The target is a bacterial two-component system response regulator.

Target sequence: MSTEGKKKVLVVEDNPIFSKMLKARLMSAGFEVIIEEDGLTGYNTALKAEPDVILLDLMLPRMDGHKVCRLLKFSSKFQNVPVIILTSRDLEEDAELAKKNGADAFVVKTTRTDVLMGVINTLLSKAELKKNAV

Starting minibinder sequence: PPTIEAELAWAARNSPRLLRSLERLLALMEAEASDPGASAEEKARLIEEIDEGGRSYLLEVERERRRLERERRRQ

Backbone model:
Amino acid sequence: MSTEGKKKVLVVEDNPIFSKMLKARLMSAGFEVIIEEDGLTGYNTALKAEPDVILLDLMLPRMDGHKVCRLLKFSSKFQNVPVIILTSRDLEEDAELAKKNGADAFVVKTTRTDVLMGVINTLLSKAELKKNAV
Amino acid sequence: PPTIEAELAWAARNSPRLLRSLERLLALMEAEASDPGASAEEKARLIEEIDEGGRSYLLEVERERRRLERERRRQ
């Protein structure tokens, strides 16, 4: 059976060790993973690859992760694609701004794999319900 | 901002077990993609090692960034 069973995750993260951690954790959970290292290429890849969910680091070179989140959520193409913001956990102001910009979740980078997968799967289920209610 | 090589070198010095666990898990995932049958128990064990070592790595990275910021402010 040739099925497109794997959900596609786009990760926008410039730290090569953390991006490897995310890739390994996501692949082990059955996801197809694309890594991009900066916000502009991340945005362009989102347009081309049509991911099912986006994990987005706030601390990116050249482009503020909050700006990337805003661009994604105000585009009609990505309104139903969950965006999860990743943070180092120090800034409550970032959580409020992420919510204001339409982020679907705000997750600390040290979060355990099972918790992160739970957040992702909840958002994927929610996004699937939105598509079916069209 | 450090290069990929600089970050990998830093990780090799400070978090060698994490790096090994990551490389092993990625290799298992690549093998499973082309030849299903990889051990679920081994993957779960590596995930636990990566969660534990990854938390330590990320806390060290943040502490080092704060230390460097403090040094710049004092200079």

All structures and outcomes here are computed rather than measured, with each effect judged by comparing predicted interfaces.

What does D51V do? D51, on the binder's third helix, forms a salt bridge with target R25, rests against target R112 and T113, and hydrogen-bonds to the side chain and backbone of T113.

The mutation is predicted to be severely damaging, and the starting design remains the baseline. The variant cannot be placed reliably on the target, probably because valine supplies neither the charge nor the hydrogen-bond acceptors of aspartate.

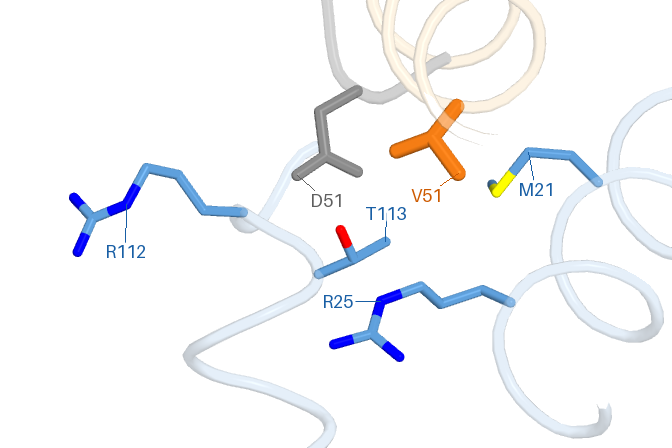
D51V, with the old side chain in gray, the new one in orange, and target M21, R25, R112 and T113 in blue. Dashes in these pictures mark polar contacts in a single prediction; a bond that most other predictions lack is treated as absent in the text.

How does M29N fare, given that this second-helix methionine lies against target M27 and S28?

It is predicted to be advantageous and joins the baseline. N29 still touches M27 and adds hydrogen bonds to target S28 and the backbone of target A24, so a short amide seems to suit this partly polar spot. Elsewhere, binder L59 reaches target T110, while binder L18, I47 and I50 give up some packing.

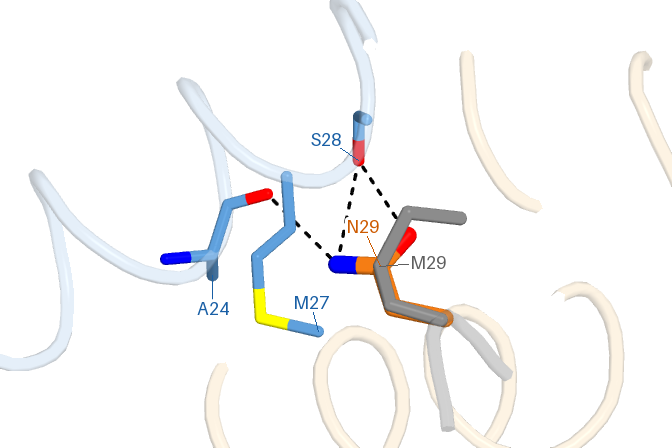
M29N beside target A24, M27 and S28.

What follows from L25W+D51H+L59T? In the baseline, L25 touches target A24 and L59 touches target T110. D51 hydrogen-bonds to target T113 and now pairs with R112, close to the like charge of target D114.

The combination is predicted to be highly damaging and is dropped. No dependable binding mode emerges. Losing the aspartate is a plausible cause, given D51V, but the other mutations may contribute.

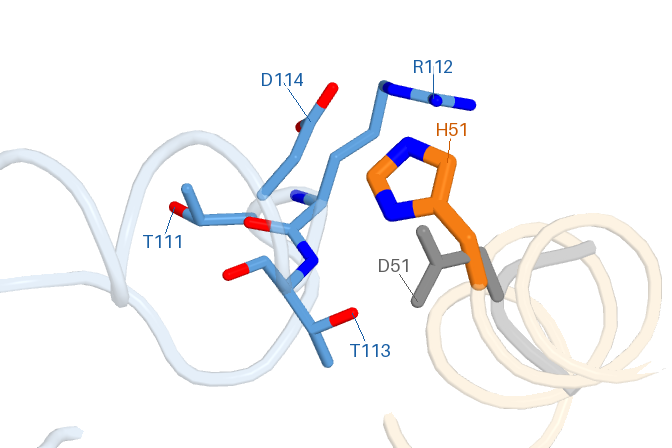
D51H overlaid on the earlier design's pose, with target T111, R112, T113 and D114.

What happens with L22V, where the second-helix leucine sits against target K20 and M21?

This mutation is predicted to be tolerated, with essentially no change, and the baseline keeps leucine. Valine reaches the same residues, and binder L18 regains contact with target M21. A smaller aliphatic side chain apparently suffices.

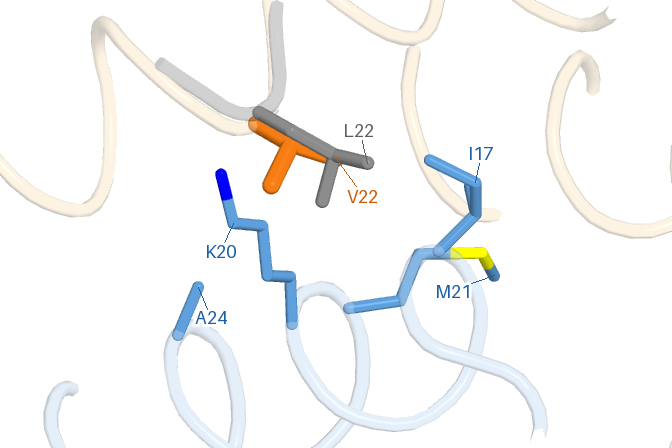
L22V with target I17, K20, M21 and A24.

How does the interface respond to L58P? L58, in the third helix, nestles against target F18, K109 and T110.

Proline here is predicted to be severely damaging, so L58 stays. The binder's placement becomes uncertain. Proline removes much of the hydrophobic side chain and lacks the backbone NH that a helix uses, and either could be responsible.

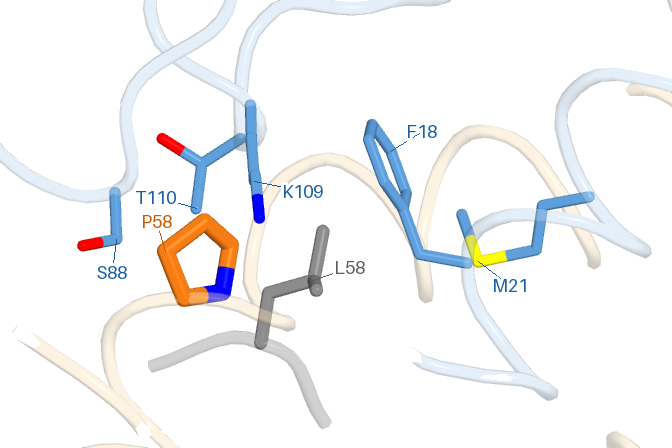
L58P overlaid on the earlier design's pose, with target F18, M21, S88, K109 and T110.

What about L18R, at a second-helix leucine that only grazes target I17?

It is predicted to be strongly damaging and is not kept. The modelled complex has no well-defined arrangement. So light a contact does not explain the result, though a charge may be poorly accommodated beside target I17 or between the binder's own helices.

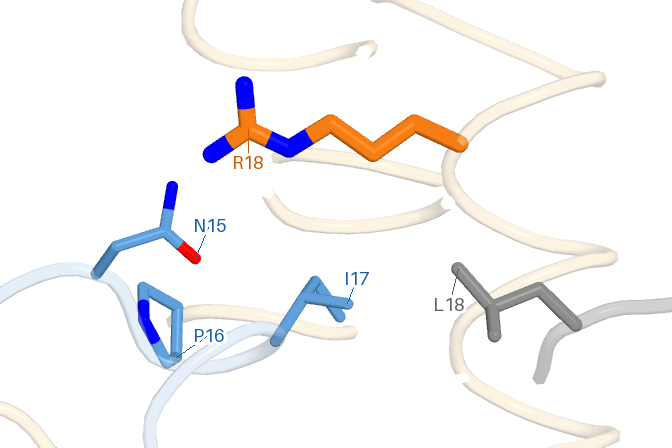
L18R overlaid on the earlier design's pose, with target N15, P16 and I17.

What is the effect of I47Q, which replaces a third-helix isoleucine resting on target R25?

The mutation is predicted to be very damaging, and the baseline stands. The variant finds no convincing position on the target. Isoleucine can cover the nonpolar stem of an arginine, a role that polar glutamine probably fills poorly.

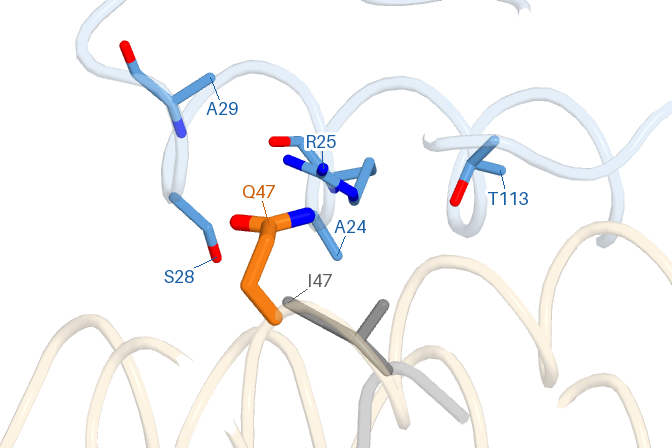
I47Q overlaid on the earlier design's pose, with target A24, R25, S28, A29 and T113.

How does A11L compare with the baseline, whose first-helix alanine touches target I17?

Leucine is predicted to be advantageous and is carried forward. It also meets I17, and its larger side chain likely covers that hydrophobic residue more fully. Other contacts rearrange: binder E7 gains target I17, binder L58 gains target M21, binder I47 moves from target R25 to T113, and binder Y57 loses packing against target N15.

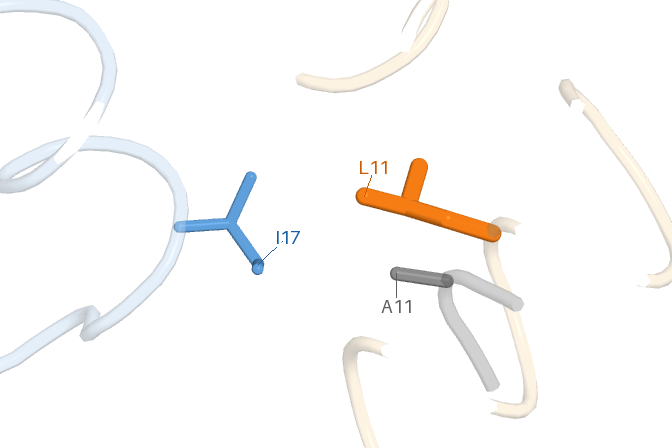
A11L next to target I17.

What does R55Q change, given that this third-helix arginine leans on target T110?

It is predicted to be damaging, so arginine remains. Q55 hydrogen-bonds to the backbone of T110 but no longer packs against the residue. The long stem of arginine may be worth more than the new bond.

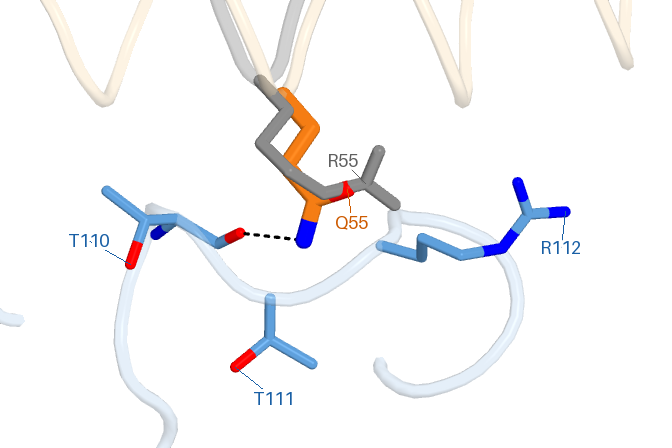
R55Q with target T110, T111 and R112.

And what of E7Q+R55Q? E7, on the first helix, touches target I17, while R55 touches target T110.

The pair is predicted to be damaging, and neither mutation is kept from this design. Q7 contacts target P16 and I17, while Q55 bonds to the T110 backbone and touches target R112. Since R55Q alone gives a similar outcome, it probably accounts for the loss.

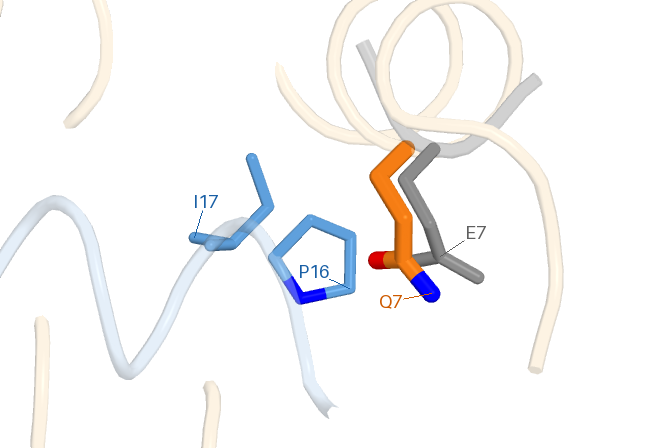
E7Q with target P16 and I17.

How does E7L+L22F turn out, with E7 lying against target I17 and L22 against target K20 and M21?

Together they are predicted to be severely damaging, leaving the baseline unchanged. No trustworthy placement is found. Position 22 accepts the smaller valine but may lack room for a ring, although leucine at position 7 could also be the cause.

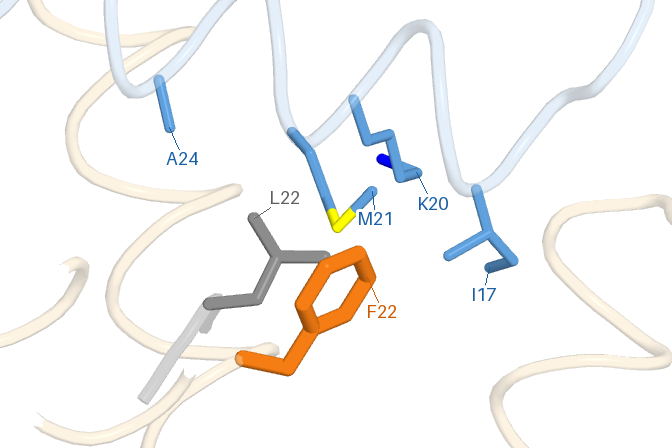
L22F overlaid on the earlier design's pose, with target I17, K20, M21 and A24.

What results from I47H, now that the isoleucine rests on target T113?

Histidine is predicted to be highly damaging and is discarded. Yet H47 touches target R25 and T113 and hydrogen-bonds to target S28, and binder L26 gains target K20. These contacts do not explain the loss. Taken with I47Q, it suggests that the position needs a nonpolar side chain.

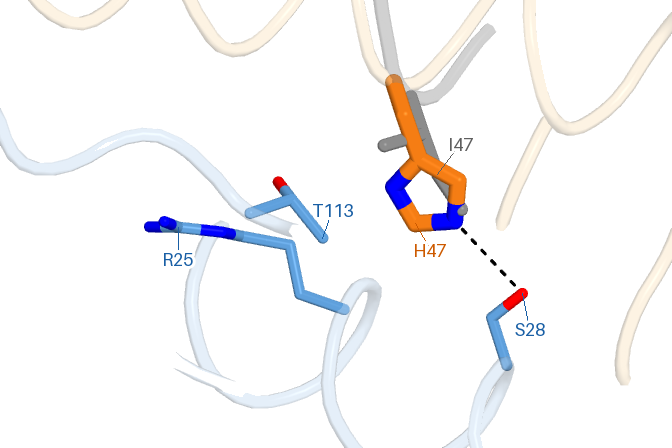
I47H among target R25, S28 and T113.

What does L18F+K43V+Y57W do? L18 now contacts target M21, and K43, on the third helix, just brushes target S28. Y57, further along that helix, hydrogen-bonds to target N15 and lies against I17.

This set is predicted to be advantageous and becomes the baseline. Binder F18 spans target I17 and M21, W57 covers target N15, I17 and F18, and V43 still hardly reaches S28. Binder E7 gains a hydrogen bond to target N15, and binder L25 and L26 add packing, while binder L58 loses target M21. Larger rings plausibly cover the hydrophobic patch better, but no mutation can be credited alone.

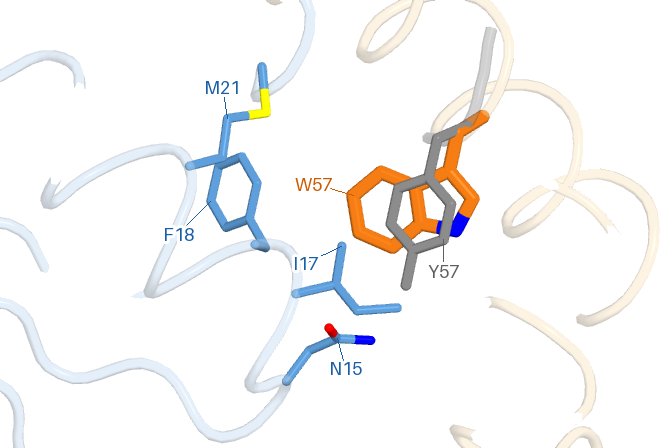
Y57W with target N15, I17, F18 and M21.

What comes of E30K, a charge reversal at a binder residue that only skims target K23?

The reversal is predicted to be tolerated, making no real difference, and E30 stays in the baseline. K30 has no persistent target contact, so it probably points into solvent at the rim of the interface.

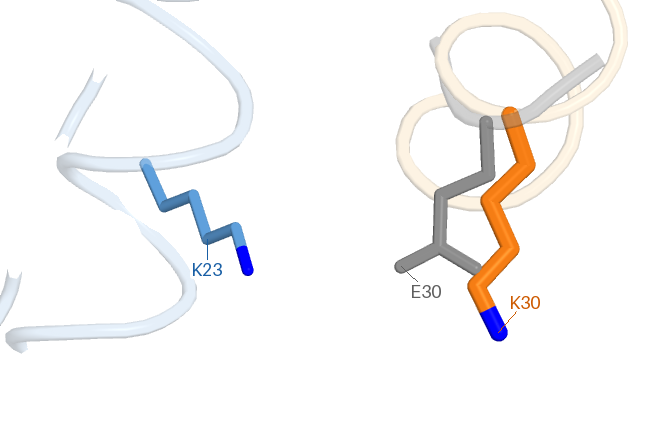
E30K with target K23.

How does E7Q+E32P fare? E7 hydrogen-bonds to target N15, while E32 sits in a binder loop without a lasting target contact.

The pair is predicted to be advantageous, and both mutations enter the baseline. Q7 keeps the bond to N15 and P32 makes no stable contact, so the interface offers no clear explanation. Proline may stiffen the loop, but its effect is not separated from that of E7Q.

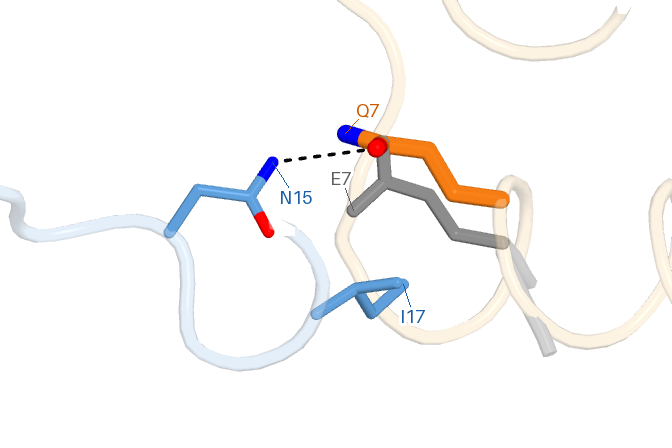
E7Q with target N15 and I17.

What happens with D51T+W57V? D51 forms a salt bridge with target R25, touches R112 and hydrogen-bonds to T113, while W57 covers target N15, I17 and F18.

These mutations are predicted to be severely damaging and are not adopted. T51 scarcely reaches R25 and T113, and V57 holds no consistent contact. The binder shifts, and its Q7, L25 and I47 lose contacts too. Removing a polar anchor and a broad ring together probably loosens both regions of the interface.

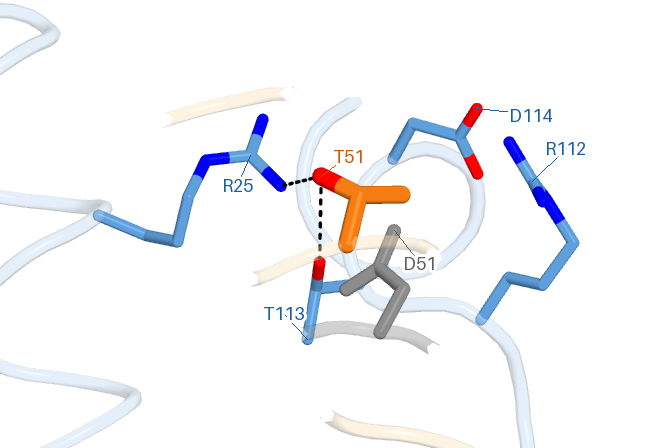
D51T with target R25, R112, T113 and D114.

The best design overall carries E7Q+A11L+L18F+M29N+E32P+K43V+Y57W. Its interface is modelled with confidence and is predicted to be far better than that of the start.

Final sequence: PPTIEAQLAWLARNSPRFLRSLERLLALNEAPASDPGASAEEVARLIEEIDEGGRSWLLEVERERRRLERERRRQ

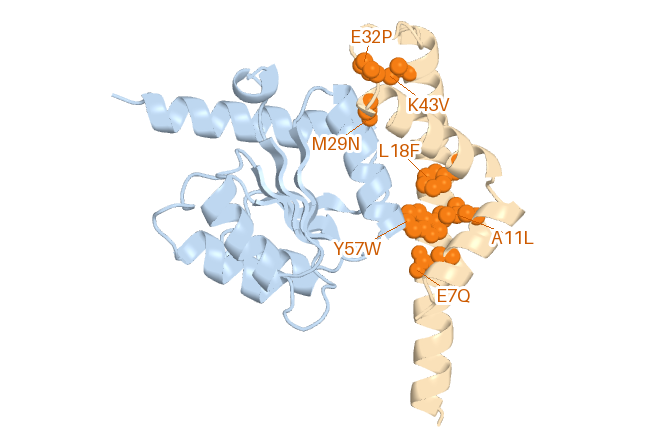
The whole final complex, with the target in pale blue, the binder in pale orange, and side chains that differ from the start as orange spheres.

The predictions favor a binder that combines a polar anchor with broad hydrophobic cover. The anchor is aspartate at position 51, hydrogen-bonded to target T113 and paired with target R25 or R112. The cover lies over target I17, F18 and M21 and comes from leucines at binder positions 11 and 58, leucine or valine at 22, and aromatic rings at 18 and 57, though the rings are supported only as part of a combined change. Around these, the predictions favor isoleucine at 47, arginine at 55 against target T110, and asparagine at 29 bonding to target A24 and S28. Glutamine at 7 and a loop proline at 32 are favored as a pair, while position 30 appears to accept either charge, even though E30 pairs with target K23 in the final model.

The changes to avoid, by these predictions, are replacing binder D51, placing proline at 58 or arginine at 18, and making position 47 polar. Trading a well-packed side chain for a new hydrogen bond also calls for caution, since it is predicted to help at 29 but to hurt at 47 and 55.